# Substitutions in a minibinder against a Bacteroidota nucleotidyl transferase domain protein

The binder covers a largely helical surface where aromatic side chains are bordered by lysines and acidic residues. This surface belongs to a polymerase nucleotidyl transferase domain-containing protein from Bacteroidota.

Target sequence: MKLIENNIQKIFALCKKYKVSKLFVFGSILTDRFNDDSDVDFVVSFNKVEVNDYFDNYFDFKYSLEELFGRKVDLLEEQTIKNPYLKKNVDATKALIYG

Starting 82-residue minibinder: SPNYSLEEKRKIYEIGIARMRKTYKDLIEKGNITIEEVKEMKMLVFLLRAALPDKELMKKHRGFLDNLEAKLDEILRILKAQ

A model of the two together, with the target as the first chain:
Amino acid sequence: MKLIENNIQKIFALCKKYKVSKLFVFGSILTDRFNDDSDVDFVVSFNKVEVNDYFDNYFDFKYSLEELFGRKVDLLEEQTIKNPYLKKNVDATKALIYG
Amino acid sequence: SPNYSLEEKRKIYEIGIARMRKTYKDLIEKGNITIEEVKEMKMLVFLLRAALPDKELMKKHRGFLDNLEAKLDEILRILKAQ
């Protein structure tokens, strides 16, 4: 969580820029297993964007987070989580960062 | 999820397919494709399958997506064996 806390204002600015409605972290960042080699796992919901901007908005947000943290980001869009066991686990362990 | 109409969802899907075709073509022509680039393309395939607006678009692009995913899986195996 120090990684998020140390960058929280930059994260908020990116969320505003890319029309993020809600942003959560989940996975190892919430555990004592998180280290400098760990990916950062996010779940995101976006406000409506223009259809022509949809994929650029998604990927530019992902890449901006990766640049900010200097490491890989896994960015899951909430409505695309279809596996019921994954969804249950994510919902039970996720922590709200923005929104 | 956002309130996109069916027409908007169809357009988003077609834009995603076009993006996938261009990205794959550009990576193959560039050479030196990386594990990270392959994984990002596989995520786009996943997003397109999950965002599927109707069965007609599924039938239209399924062969392309299946073939591309198979190619990406093989490339990933080769890169990981190095």

All structures and binding outcomes here are computed predictions, not measurements. The binder approaches the target with its N-terminal loop and first two helices. Each variant is compared with the parent sequence, meaning the best design up to that point.

## 1. I15→A

Binder I15, in helix 1, rests against target V51 and N52. Alanine is predicted to be tolerated, ranking about the same, and the parent sequence is kept. A15 makes no consistent contact with the target, which suggests that the isoleucine's contacts contribute little in this setting.

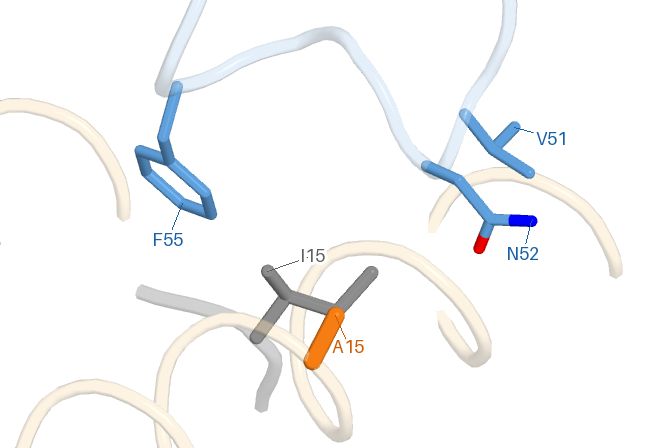
I15→A beside target V51, N52 and F55, with the old side chain gray, the new one orange and target residues blue. In every panel, a dashed line is a polar contact in that particular model; the text follows the consensus of the predictions, so the two can differ.

## 2. E8→I/I15→V/F46→R

In binder helix 1, E8 forms a salt bridge with target K48 and touches V51, while I15 meets target V51 and N52. F46, in helix 2, only grazes target T80.

The variant ranks far worse and is dropped. It cannot be placed reliably on the target, so its contacts are unknown. Losing the charge that pairs with K48 is a plausible cause, but the three substitutions cannot be separated here.

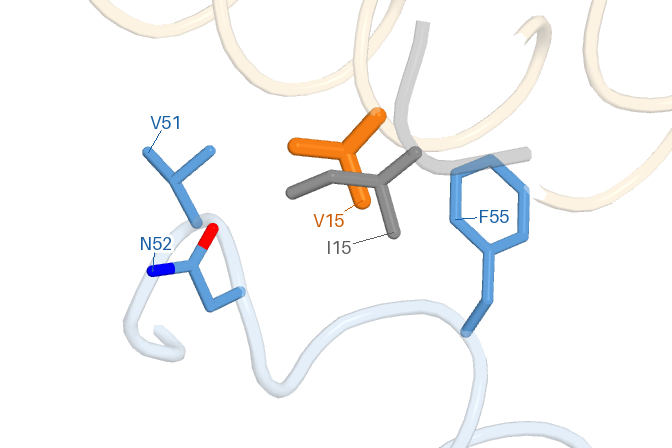
I15→V with target V51, N52 and F55.

## 3. Y4→V

Y4, in the binder's N-terminal loop, lies against target K48 and Y54 and hydrogen bonds to the backbone of V49. Valine is expected to reduce affinity sharply, and tyrosine stays. No dependable bound arrangement emerges. Valine has neither the ring's reach nor a hydroxyl group, so it probably fails to anchor the loop.

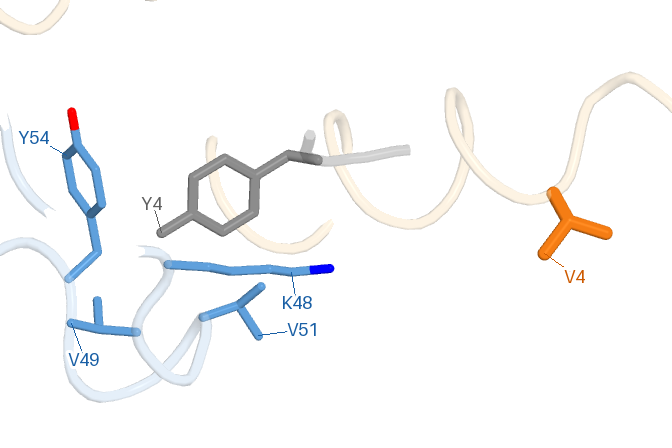
Y4→V laid onto the parent's pose, with target K48, V49, V51 and Y54.

## 4. E40→D

Binder E40, in helix 2, makes a salt bridge with target K62 and a hydrogen bond with Y63, and also sits near the negatively charged E66. With aspartate the modelled interaction gets stronger, and this variant becomes the parent sequence.

D40 keeps both polar interactions, touches target F59 and is no longer close to E66. Nearby, binder M43 gains contact with target Y58. A side chain shorter by one methylene may preserve the attraction to the lysine while easing repulsion from the glutamate.

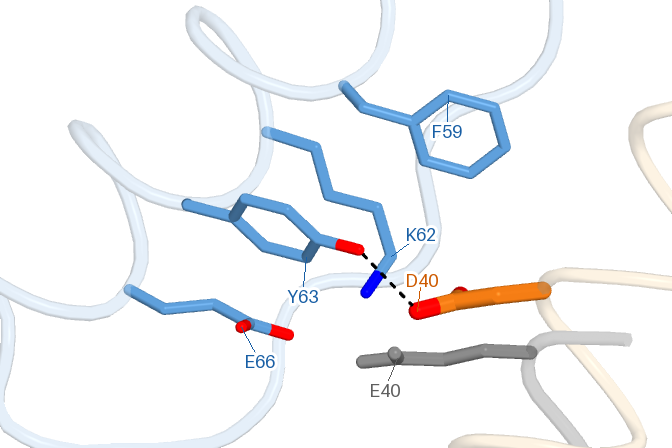
E40→D among target F59, K62, Y63 and E66.

## 5. P2→I/R19→Q/M43→Y

Binder loop residue P2 touches target N47 and K48. R19, in helix 1, leans on target F55 and pairs with D56, and M43, in helix 2, sits against target Y58 and F59. The combination is predicted to be highly damaging and is not kept.

I2 retains only K48, Q19 scarcely reaches F55 and D56, and Y43 contacts target K62 instead of the aromatic pair. The backbone hydrogen bond from binder N3 to target K48 also disappears. Any of these losses could contribute.

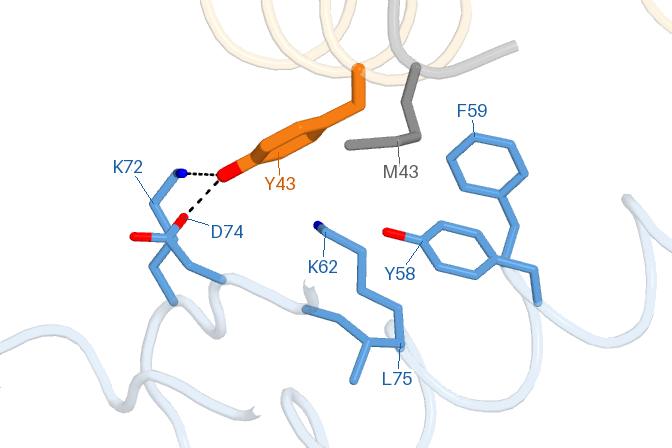
M43→Y with target Y58, F59, K62, K72, D74 and L75.

## 6. D40→T

Binder D40 contacts target F59, pairs with K62 and hydrogen bonds to Y63. Threonine ranks far worse, so aspartate remains. T40 merely brushes F59 and Y63, the salt bridge is gone, and binder P2 and M43 lose contacts too. A small polar side chain is apparently insufficient here without the negative charge.

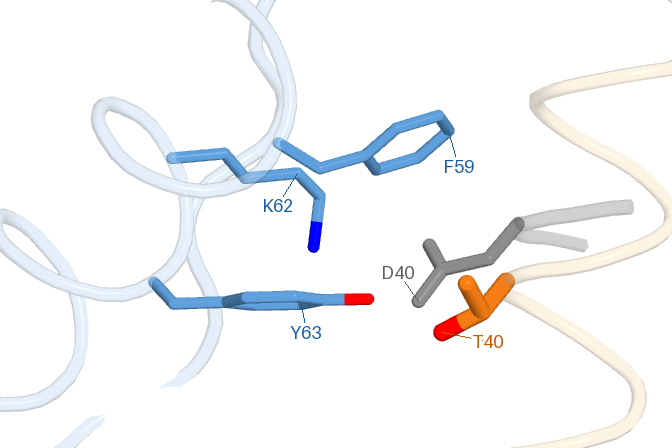
D40→T facing target F59, K62 and Y63.

## 7. N3→Y

Binder N3, in the N-terminal loop, makes a backbone hydrogen bond to target K48. Tyrosine is expected to reduce affinity and is not carried forward. Y3 keeps that bond and adds packing against K48, but neighbouring binder P2 loses target N47 and K48. The ring may shift the loop, costing more than its own contact returns.

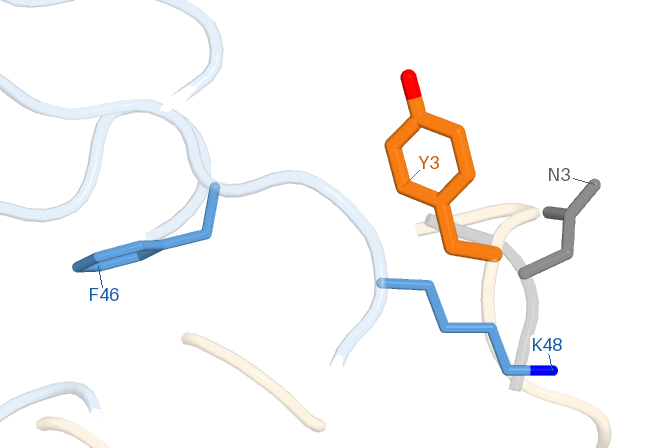
N3→Y near target F46 and K48.

## 8. R19→V

Binder R19 extends from helix 1 across target F55 to form a salt bridge with D56. The modelled interaction gets much weaker with valine, leaving the parent sequence unchanged. The variant's position on the target is uncertain. Arginine offers a long aliphatic stem for the ring and a positive tip for the carboxylate, and a short neutral residue probably replaces neither.

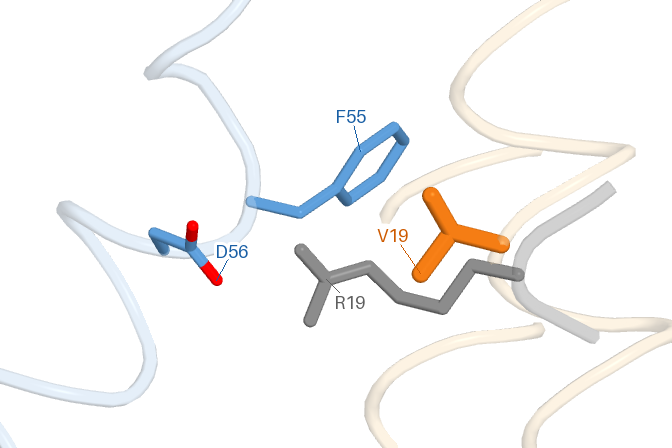
R19→V superimposed on the parent's pose, with target F55 and D56.

## 9. E8→Y

Binder E8 pairs with target K48 and touches V51 from helix 1. Tyrosine is predicted to be severely damaging, and glutamate is retained. There is no trustworthy complex to inspect. Both variants that remove this carboxylate fare badly, consistent with an important salt bridge, although tyrosine's bulk could also interfere.

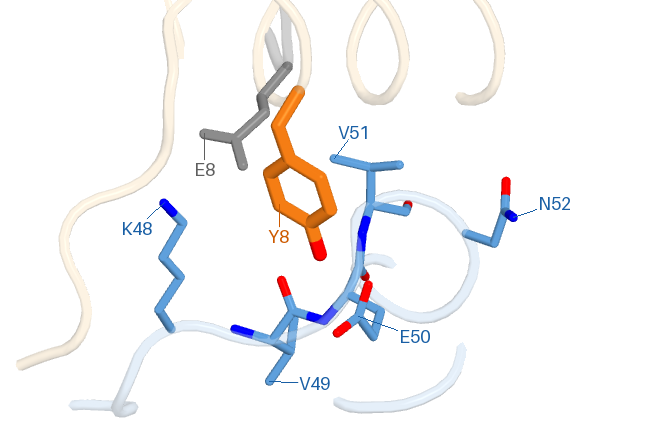
E8→Y laid onto the parent's pose, with target K48, V49, E50, V51 and N52.

## 10. M43→Q

Binder M43 lies against the rings of target Y58 and F59. Glutamine ranks worse, so methionine stays. Q43 still touches Y58 and forms hydrogen bonds to it and to the backbone of target L75, but it loses F59. The new bonds may not repay the cost of taking an amide out of water and giving up hydrophobic contact.

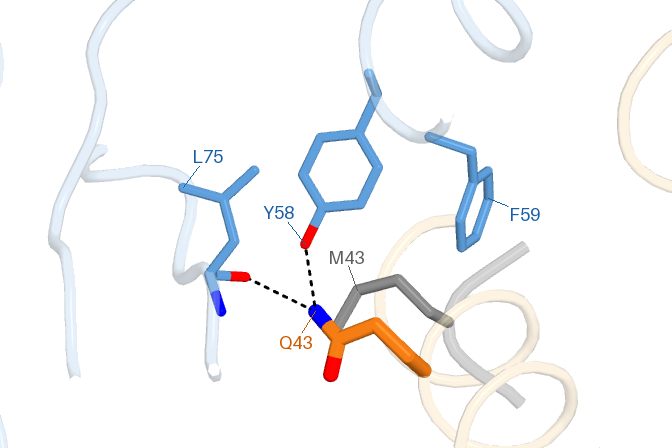
M43→Q beside target Y58, F59 and L75.

## 11. F46→A

In the current parent sequence, binder F46 contacts target T80 from helix 2. Alanine is predicted to be advantageous and is carried forward alongside D40.

A46 still touches T80, binder M43 now reaches it as well, and binder I15 gains target F55. Removing the ring may let the helices settle more snugly, even though binder E36 now comes near the like charge of target D74.

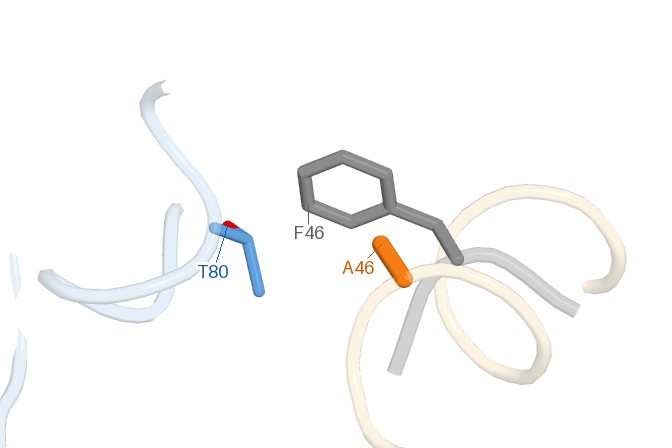
F46→A next to target T80.

## 12. D40→F

Binder D40 now touches target F59 and forms its salt bridge with K62. Phenylalanine is expected to reduce affinity greatly and is discarded. F40 keeps the F59 contact but cannot form the salt bridge, and binder P2 and I15 lose contacts elsewhere. As with threonine, the missing charge is the likely problem, and an aromatic ring does not appear to compensate.

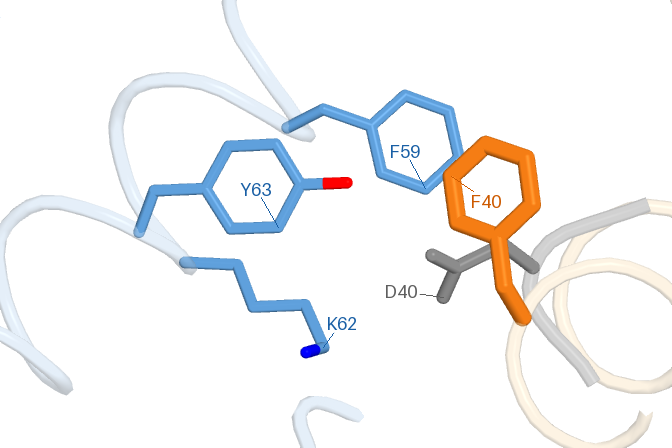
D40→F with target F59, K62 and Y63.

## 13. I12→F

Binder I12, in helix 1, nestles among target V51, Y54 and F55. Phenylalanine ranks about the same, so the parent sequence keeps isoleucine.

F12 meets the same residues. Around it, binder Y4 trades target Y54 for V51, and binder A51 gains contact with target Y54 and a backbone hydrogen bond to Q79. This hydrophobic patch seems to accommodate a larger side chain without net benefit.

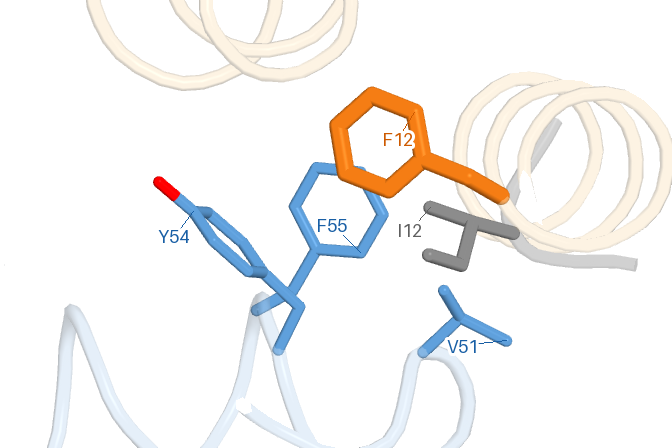
I12→F among target V51, Y54 and F55.

## 14. Y4→H/I12→F/A50→T

Binder Y4 engages target K48, Y54 and the V49 backbone, while I12 meets target V51, Y54 and F55. A50, in helix 2, touches target T80. Together the substitutions make the modelled interaction much weaker, and none is kept.

H4 retains only K48, and binder P2 and N3 lose their hold on the target loop. F12 keeps its partners, while T50 moves to target Q79. Since F12 alone is tolerated and valine at position 4 is damaging, histidine is the leading suspect, though T50 is not tested separately.

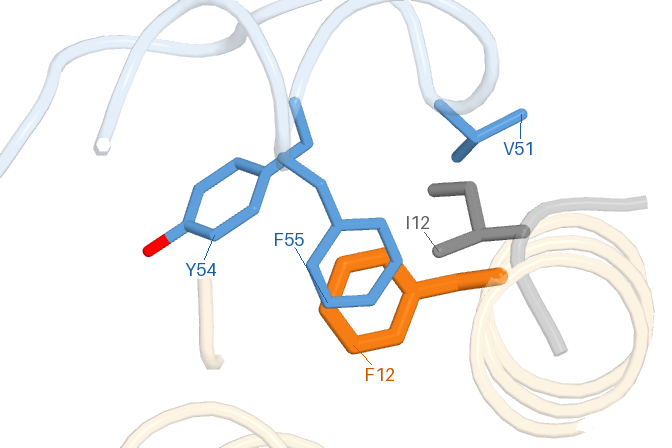
The I12→F substitution of this variant, with target V51, Y54 and F55.

## 15. L44→W/L52→V/E69→R

Binder L44, in helix 2, rests on target F55 and F59, and loop residue L52 touches target Y54. E69, in binder helix 3, has no consistent target contact. This variant ranks far worse and is set aside.

W44 still meets both phenylalanines, V52 loses Y54, and R69 remains out of contact. Binder I15 and D40 lose their packing against F55 and F59, respectively. Tryptophan may crowd its neighbours, but the other substitutions could share the blame.

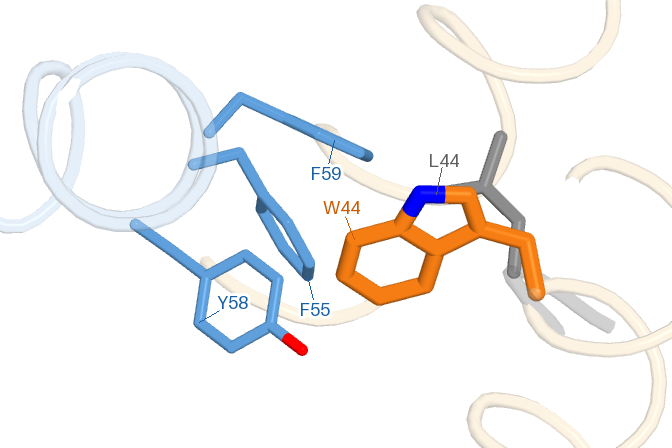
L44→W with target F55, Y58 and F59, the old binder laid onto the new pose.

## 16. M20→A/E36→D/L48→I

Binder M20, in helix 1, makes no lasting target contact. In helix 2, E36 pairs with target K62, touches K72 and lies near D74, while L48 contacts target F55. The combination is expected to enhance affinity and becomes the parent sequence.

D36 forms its salt bridge with K72 instead and is no longer close to D74. I48 keeps F55, and A20 stays off the interface. Better charge pairing is a reasonable explanation, but no variant isolates it.

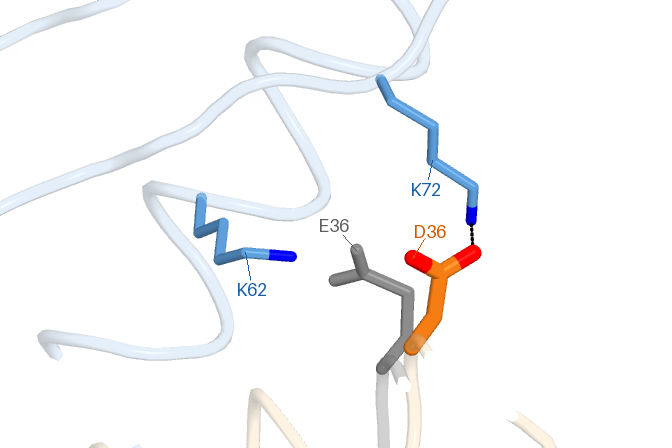
E36→D with target K62 and K72.

## What this target wants from a binder

The best design overall is variant 16, which carries M20→A/E36→D/E40→D/F46→A/L48→I. It ranks far better than the start and has a confidently predicted interface.

Final sequence: SPNYSLEEKRKIYEIGIARARKTYKDLIEKGNITIDEVKDMKMLVALIRAALPDKELMKKHRGFLDNLEAKLDEILRILKAQ

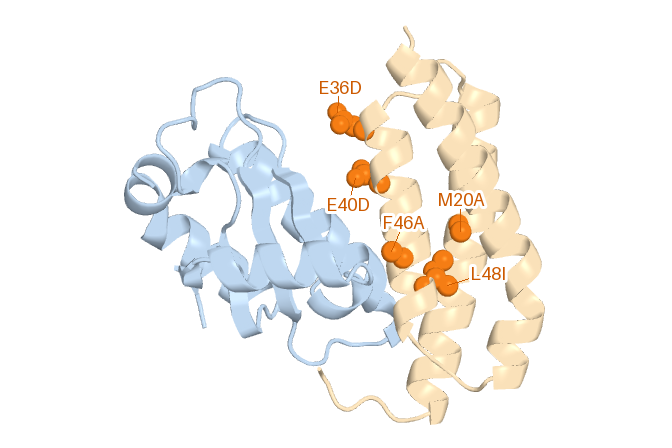
The final complex, with the target pale blue, the binder pale orange and side chains that differ from the start as orange spheres.

The predictions favor a hydrophobic centre over target Y54, F55, Y58 and F59, supplied by binder I12, M43, L44, L47 and I48. Position 12 accepts isoleucine or phenylalanine, position 43 prefers methionine to glutamine, and position 46 does better with a small residue facing target T80. Position 15 tolerates alanine, at least in the starting design.

Around that centre, the predictions favor complementary charges: binder E8, R19 and D40 opposite target K48, D56 and K62, respectively, and possibly binder D36 opposite target K72. Length matters too, as aspartate outranks glutamate at position 40. In the binder's N-terminal loop, Y4 is preferred, probably because it combines ring packing with a hydrogen bond to the target backbone.

The modelled results argue against neutral replacements at binder positions 8, 19 and 40, a smaller residue at 4 and tyrosine at 3. Large aromatics at 43 and 44 also deserve caution, although they appear only alongside other substitutions.